Target, the ribonuclease P protein component of a Verrucomicrobiota bacterium: MLARQFAFSKNRRLTRPAEFEYVKKNGRVHRGRLLVISVVLLNDVGPFRAGFVTSRALGSAVVRNRVRRRLREIVRKRQREIAPATWIVTIGRASAARASYEQLEAEWLRLAKRASILATQC

Starting design, an 80-residue minibinder: NEEEKRRFKESIEALSRMVSKLLANVDSMGGDIKFVEGLLKVVDKWERKAMALGGDPKPLKALAEIREKIKRVLKKAKAQ

A model of the two together, with the target as the first chain:
């Protein structure tokens, strides 16, 4: 974790449909205008794992991929501050298509703090 | 084994940092008390993992300290 903390490795990703379904069924949901985050505590030891979803209403595949990339970067920048043993799914809503990176980041931070998975200043 | 023990120590340190920050910021709006209550169950499971890895006193003491901090967070949050 130490020397590679700025890299967002593949083992920190949720990628399988069953993992996303598990979070959908069992997660605690926090909603904002641009994003939804859903969080689950797991019983296994380890760092957090993150998944990224975009609404079909958000736009074309190019637009959805860009939003997911921005969300991944936002989470990657904060990975040292995120609660361990947690699966986190960040969902870009349709309004996220027109949001700036800074707007996405600010909302992600507000939702993550509300969810108690990120214990930083406002 | 030793690699597993090292990863476990790192995870405990990460949880300790997180809980200390929660305690320092307990007056903040928007905290999720149910999520924080869930952390007590995580500590319970990690105590069992510590025993399975050999029962070393340092990880167990660290987990006990984390549990007490979580209880303090919950007490302050409920008094709000």
């Amino acid at each position: 974790m130490l020397a590679r903390q700025f890299a967002f490795s593949k083992n920190r990703r949720l990628t399988r449909p069953a993992e996303f379904e598990y979070v959908k069924k069992n997660g605690r949901v926090h909603r904002g205008r641009l994003l939804v985050i859903s969080v689950v505590l797991l019983n296994d030891v380890g760092p957090f794992r993150a998944g990224f979803v975009t609404s079909r209403a958000l736009g074309s595949a190019v637009v959805r991929n860009r939003v997911r990339r921005r969300l991944r970067e936002i989470v990657r920048k904060r990975q040292r501050e995120i609660a361990p043993a947690t699966w986190i799914v960040t969902i870009g809503r349709a309004s996220a298509a027109r949001a700036s990176y800074e707007q996405l980041e600010a909302e992600w931070l507000r939702l993550a703090k509300r969810a108690s998975i990120l214990a930083t200043q406002c | 084994n030793e690699e597993e023990k090292r990863r476990f120590k790192e995870s405990i340190e990460a949880l300790s940092r997180m809980v200390s920050k929660l305690l320092a910021n307990v007056d903040s709006m928007g905290g999720d008390i149910k999520f924080v209550e869930g952390l007590l169950k995580v500590v319970d499971k990690w105590e069992r993992k510590a025993m399975a890895l050999g029962g070393d006193p340092k990880p167990l003491k660290a987990l006990a300290e984390i549990r007490e901090k979580i209880k303090r967070v919950l007490k302050k949050a409920k008094a709000q």

The site on the target comprised strand residues (Arg28, His30, Val39, Leu41 and Thr86), loop segments (Leu42 to Pro47, Ala83 to Ala85 and Ser116 to Gln121) and adjoining helical residues (Arg80, Glu81 and Lys113 to Ala115). All structures and binding outcomes below were predicted by a model, and none was measured experimentally.

Each variant carried one or more replacements in the binder and was compared with the baseline, the best design up to that point. The first baseline was the starting design, which could not be placed reliably on the target.

Variant 1, p.Met18His in the binder's first helix, scored below the baseline. It exchanged a flexible, nonpolar side chain for a polar ring, but neither design had a dependable position on the target, so contacts could not explain the result.

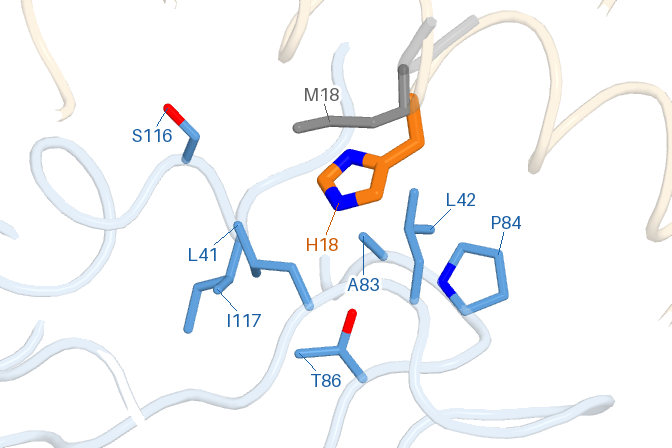
Replacement p.Met18His near target Leu41, Ala83, Ser116 and Ile117, with the old binder laid onto the new pose, the old side chain gray, the new one orange and target residues blue. Each close-up shows one of several predicted models, with close polar atoms joined by dashes; the text counts only contacts that most of the models share.

Variant 2, p.Lys34Pro in the second helix, was predicted to be harmful. Proline removed a positive charge and restricted the backbone. The binding mode remained uncertain, leaving no interface to interpret.

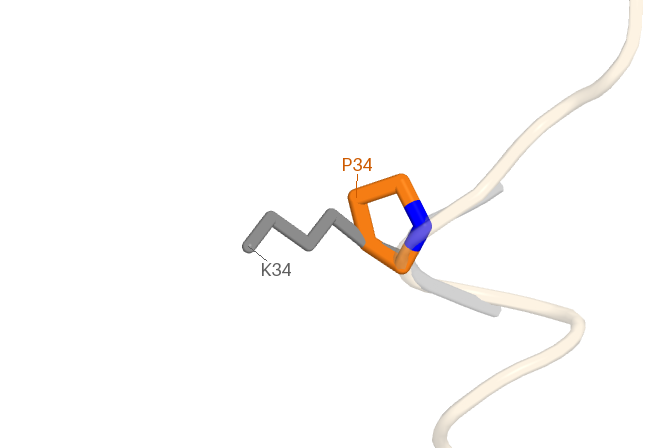
Replacement p.Lys34Pro, with the old binder laid onto the new pose and no target residue close enough to draw.

Variant 3 introduced p.Gly30Ala into the loop between those helices and gave a predicted loss. Alanine allows fewer backbone conformations than glycine, but without a reliable complex it was unclear whether this mattered.

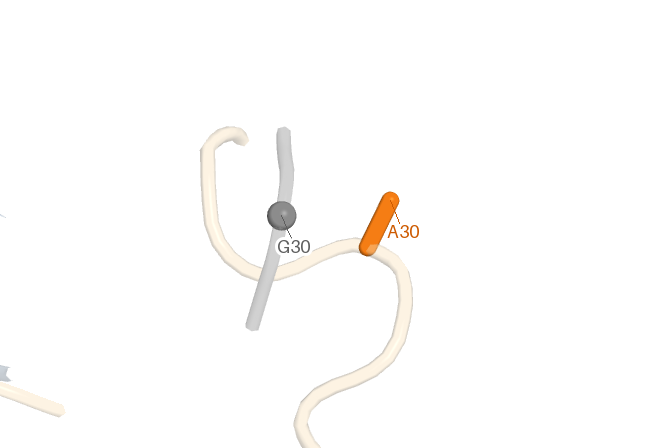
Replacement p.Gly30Ala, with the old binder superposed on the new pose and no target residue within drawing range.

Variant 4 combined p.Arg17Trp and p.Asn25Val in the first helix with p.Phe35His in the second, and was predicted to diminish binding. The first helix became more hydrophobic and position 35 more polar. Again the binder found no settled placement, and no single replacement could be blamed. The starting design remained the baseline.

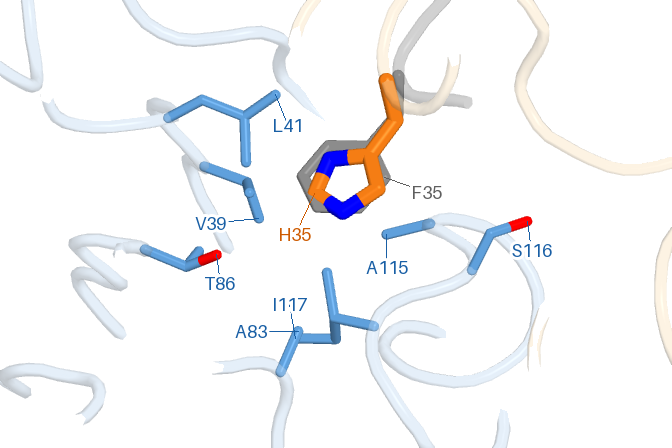
Replacement p.Phe35His among target Val39, Leu41, Thr86 and Ile117.

Variant 5, p.Lys45Ser in the second helix, gave a predicted gain. The binder now took up a defined position, in which its Ser45 lay against target Asn43 and hydrogen bonded to that residue's backbone. A short hydroxyl side chain suits close approach to a loop backbone, although removal of the positively charged lysine may have mattered as much. The replacement was carried forward.

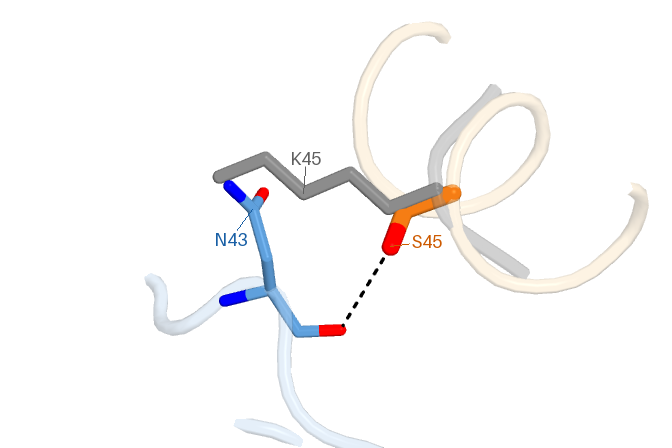
Replacement p.Lys45Ser beside target Asn43.

Variant 6 applied p.Lys34Pro to this new baseline and scored far below it. Binder Lys34 had rested against target Arg28, and with proline the whole binder could no longer be placed with confidence. That one contact offered little explanation for so large an effect.

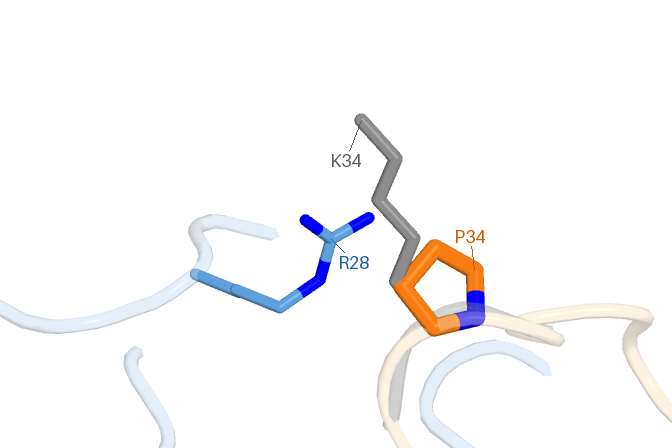
Replacement p.Lys34Pro beside target Arg28.

Variant 7 carried p.Ala24Ile, p.Met29Gln and p.Phe35Ala, and the modelled interface deteriorated severely, leaving no defined binding mode. In the baseline, binder Ala24 had no consistent partner and Met29 only grazed target Lys113. Binder Phe35, however, sat in a largely nonpolar patch formed by target Val39, Leu41, Ala83, Thr86, Ser116 and Ile117. Reducing its side chain to a methyl group was the likeliest cause, though this variant did not isolate it.

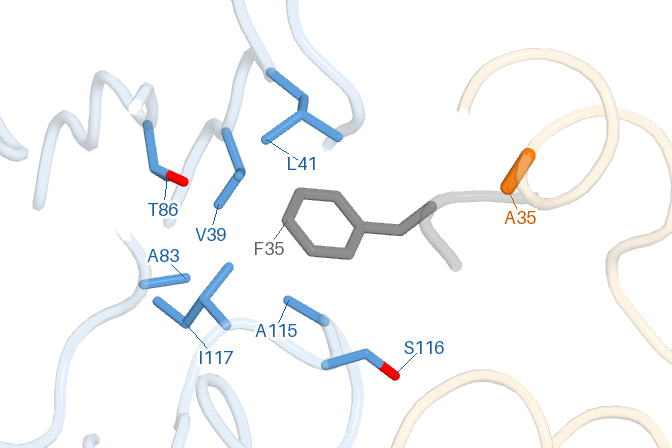
Replacement p.Phe35Ala among target Val39, Leu41, Ala83 and Ile117.

Variant 8, p.Ala24Arg in the first helix, produced a large predicted loss. The alanine had made no steady contact with the target, yet the binder's placement became unreliable. A long cationic side chain may have been hard to accommodate near this arginine-rich target, but the contacts did not establish a cause.

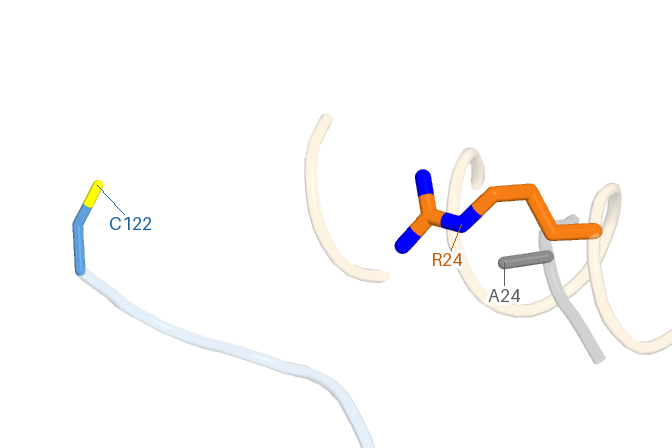
Replacement p.Ala24Arg near target Cys122.

Variant 9, with p.Arg7Ala, p.Phe8Leu and p.Leu22Val in the first helix, was predicted to be harmless but offered no advantage. Binder Leu8 lay against target Val45 as the phenylalanine had, and Ala7 brushed the same residue. The marginal contact at binder position 22 shifted from target Ser116 to Leu118. Elsewhere, binder Met18 reached target Ala119, while binder Phe35 lost target Ala83. Nonpolar contact thus appeared broadly conserved, and the baseline was kept.

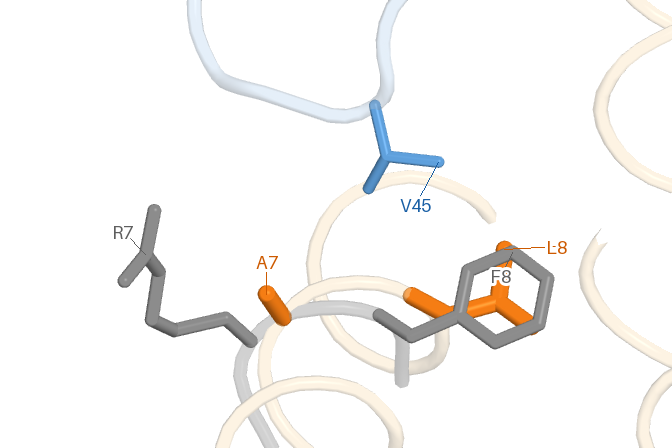
Replacements p.Phe8Leu and p.Arg7Ala beside target Val45.

Variant 10 combined p.Lys21Gln, p.Gly30Asp and p.Ser45Trp and was predicted to diminish binding sharply. Previously, binder Lys21 had lain on target Ala119, binder Gly30 had skimmed target Arg114, and binder Ser45 had bonded to the backbone of target Asn43. No reliable complex remained. The bulky tryptophan may have crowded that target loop, but its effect could not be separated from the other two.

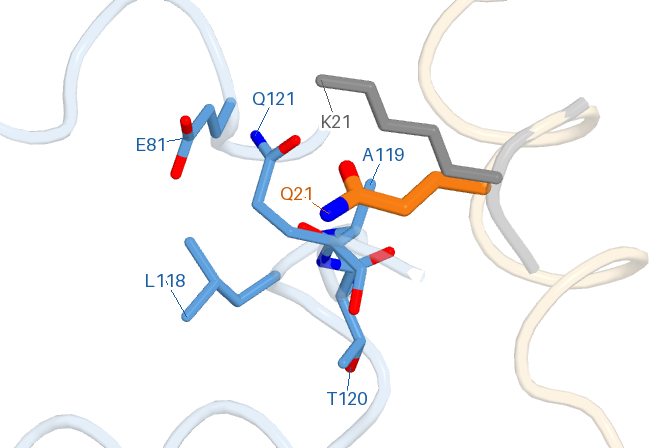
Replacement p.Lys21Gln near target Glu81 and Leu118 to Gln121, with the variant laid onto the earlier design's pose.

Variant 11, comprising p.Gly31Glu, p.Ser45Asn and p.Trp46Leu, was predicted to be very harmful, and its position on the target was uncertain. Binder Gly31 had made only glancing contacts with target Lys113, Arg114 and Ser116. Binder Ser45 and Trp46 had both hydrogen bonded to the backbone of target Asn43, and the tryptophan had also covered target Val45 and Pro84. Leucine lacks both the broad ring and its hydrogen bond donor, which plausibly contributed.

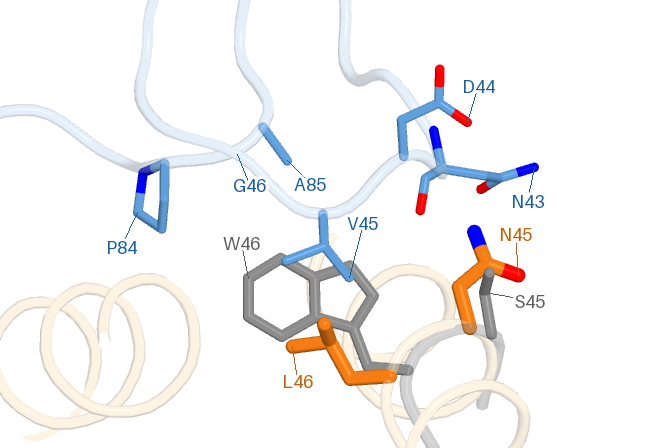
Replacements p.Trp46Leu and p.Ser45Asn near target Asn43, Val45 and Pro84, with the variant laid onto the earlier design's pose.

Variant 12 brought together p.Gly30Glu, p.Gly31Ile and p.Lys34Pro, and the modelled interface improved greatly. The replaced residues changed their own contacts little: Glu30 brushed target Lys113, Arg114 and Ser116, Ile31 brushed target Ser116, and Pro34 lay against target Arg28 as the lysine had. Elsewhere, binder Met29 settled onto target Lys113 and Ala119, and binder Arg17 hydrogen bonded to the backbone of target Arg80. Binder Lys21 lost its packing against target Ala119, as did binder Asp32 against target Arg28 and His30.

Replacing two glycines and adding a proline may have stiffened the loop and the start of the second helix in a suitable shape, with glutamate complementing the basic residues nearby. Proline alone had twice been predicted to be harmful, so its effect appeared to depend on its neighbours. All three replacements entered the baseline.

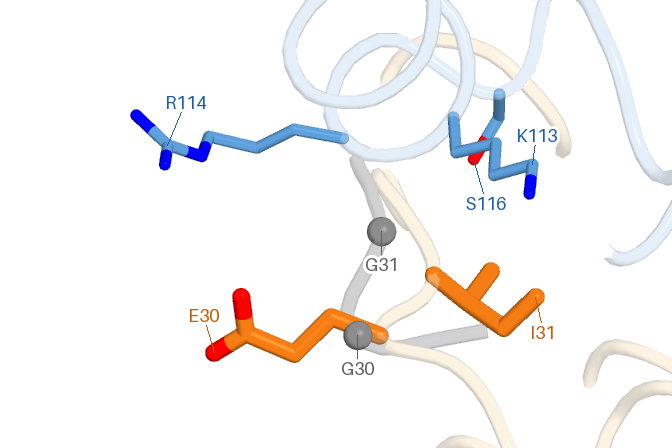
Replacements p.Gly30Glu and p.Gly31Ile near target Lys113, Arg114 and Ser116.

Variant 13, p.Phe35Arg, scored level with the baseline. Arginine gave up target Val39 and Ala83 but kept Leu41, Ser116 and Ile117, and it hydrogen bonded to target Thr86 and the Ser116 backbone. Its long aliphatic stem and polar tip apparently compensated for the ring. Among other shifts, contact with target Ala119 passed from binder Leu22 and Met29 to Met18 and Lys21. The replacement was not retained.

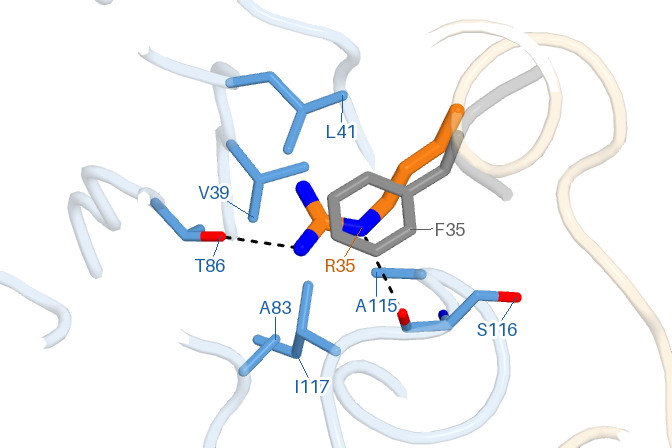
Replacement p.Phe35Arg among target Leu41, Thr86, Ser116 and Ile117.

Variant 14 introduced p.Met18His into the current baseline and was predicted to boost binding. Methionine had contacted only target Ala83, whereas histidine also reached target Ile117 and Leu118 and hydrogen bonded to the Ser116 backbone. A ring that can both pack and donate a hydrogen bond seemed well matched to this mix of nonpolar side chains and accessible backbone. Binder Phe35 regained target Thr86, and binder Arg17 lost both its hydrogen bond to target Arg80 and its close approach to that like charge.

The same replacement had scored below the starting design, suggesting that histidine helped only once the binder was well positioned. This variant became the baseline.

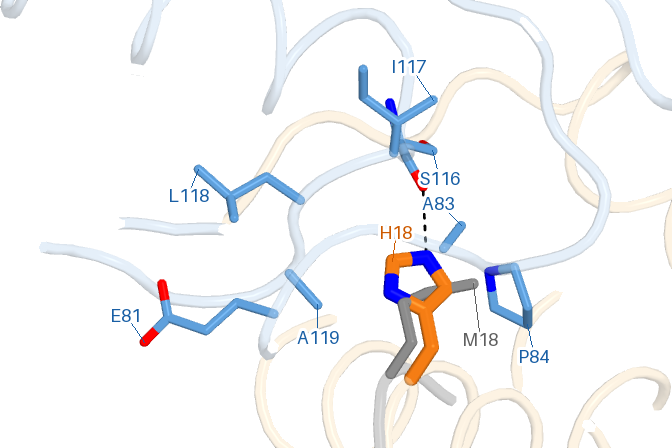
Replacement p.Met18His among target Ala83, Ser116, Ile117 and Leu118.

Variant 15, p.Gly38Leu in the second helix, resulted in a predicted loss. Leucine, like glycine, made only marginal contact with target Leu41. The added bulk therefore brought no new packing, though the contacts did not show why it was unfavorable.

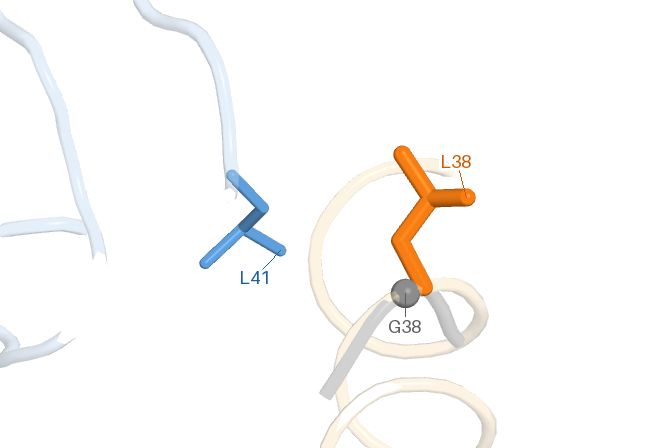
Replacement p.Gly38Leu beside target Leu41.

Variant 16, p.Ser45Glu, was predicted to be neutral and was not adopted. Glutamate stayed against target Asn43 but lacked the backbone hydrogen bond. That bond thus seemed dispensable in this baseline, and the earlier predicted gain from serine may have owed more to the removal of lysine.

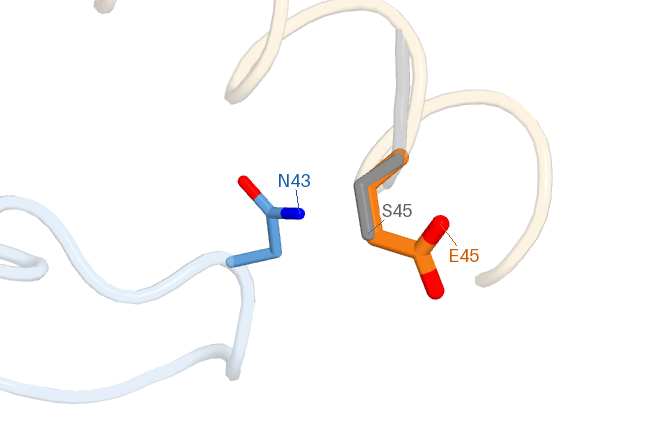
Replacement p.Ser45Glu beside target Asn43.

With variant 17, p.Phe35Val, the modelled interface deteriorated. Valine touched target Arg28 but none of the patch that phenylalanine had occupied, and binder Val42 also lost target Leu41. Given that arginine had been tolerated, the short, branched side chain probably lacked the necessary reach, despite being hydrophobic.

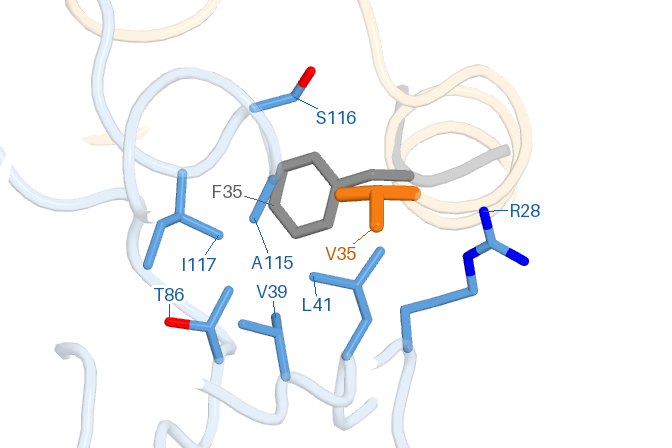
Replacement p.Phe35Val with target Arg28, Val39, Leu41 and Ile117.

Variant 18 carried p.His18Tyr, p.Asp32Lys and p.Trp46Asn and scored far below the baseline. Binder Tyr18 kept the bond to the target Ser116 backbone and the contact with Ala83, but exchanged target Ile117 and Leu118 for Pro84 and Ala119. Binder Asp32 had formed a salt bridge with target Arg28, a hydrogen bond to His30, a contact with Ala115 and a bond from its own backbone to Ser116. Lysine lost all of these and lay against target Arg114. Binder Asn46 bonded to the backbone of target Asn43 and Val45 and touched Asp44, but no longer covered Pro84. Charge reversal in a basic region and loss of the tryptophan ring were both plausible causes, and neither was tested alone.

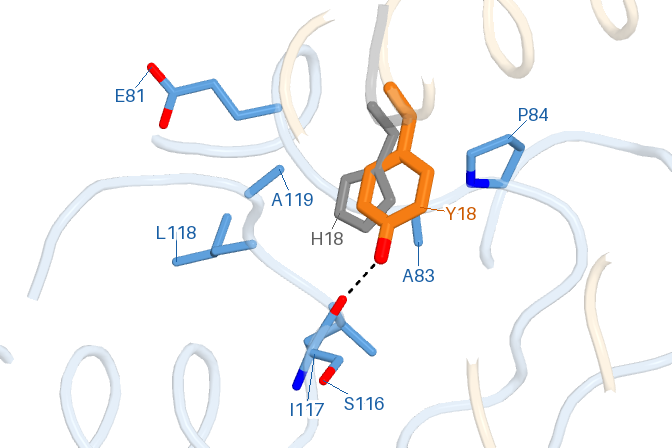
Replacement p.His18Tyr among target Ala83, Pro84, Ser116 and Ala119.

Variant 19, with p.Ala14Met, p.Ile31Leu and p.Phe35Tyr, left predicted binding essentially unchanged. Binder Met14 kept target Pro84 and extended to Pro47, while binder Leu31 remained peripheral. Binder Tyr35 held target Val39, Leu41, Ser116 and Ile117 but not Ala83 or Thr86. Binder Asp32 gained packing against target Arg28 and His30, and binder His18 lost target Leu118. These shifts appeared to balance, and the baseline was kept.

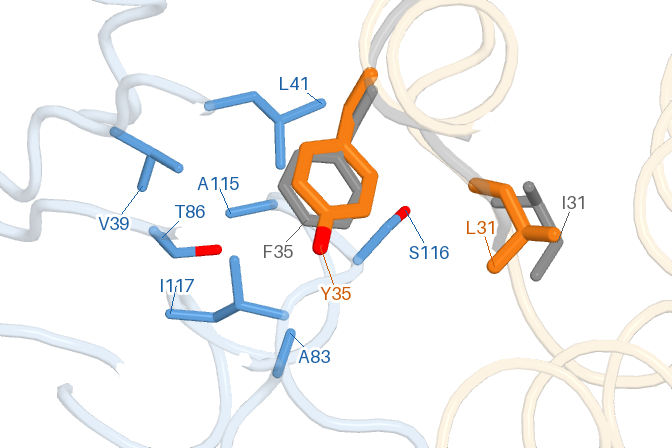
Replacements p.Phe35Tyr and p.Ile31Leu with target Val39, Leu41, Ser116 and Ile117.

The best design overall was variant 14, which carried p.Met18His, p.Gly30Glu, p.Gly31Ile, p.Lys34Pro and p.Lys45Ser. It scored far above the starting design, and its interface was predicted with confidence.

Final sequence: NEEEKRRFKESIEALSRHVSKLLANVDSMEIDIPFVEGLLKVVDSWERKAMALGGDPKPLKALAEIREKIKRVLKKAKAQ

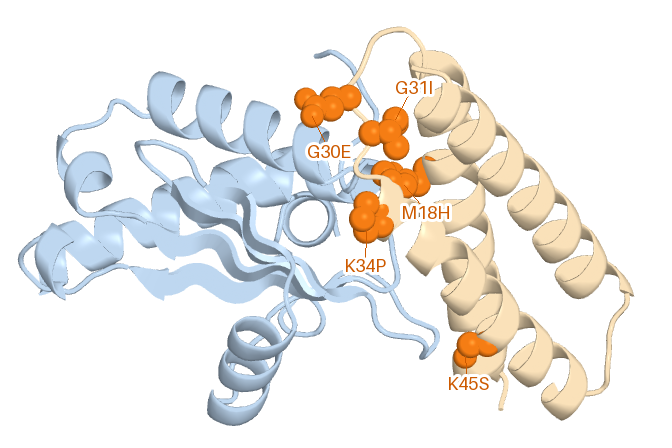
The final complex, with the target pale blue, the binder pale orange and side chains that differ from the start shown as orange spheres.

Taken together, the predictions favored an interface carried by binder positions 18, 32, 35 and 46. Position 35 called for a side chain long enough to reach target Leu41, Ser116 and Ile117: phenylalanine served, as did arginine and, in a combined variant, tyrosine. At position 18, once the binder had a defined placement, histidine was favored, joining nonpolar packing to a bond with the target Ser116 backbone. The models also supported an aspartate at position 32, facing target Arg28 and His30, and a tryptophan at position 46, spanning target Asn43, Val45 and Pro84, although both inferences rested on contacts and combined replacements.

Around this core, the predictions favored serine or glutamate at binder position 45, and Glu30, Ile31 and Pro34 as a set. They disfavored short side chains at position 35, lysine at 45, arginine at 24, leucine at 38, and proline at 34 while the preceding loop kept both glycines.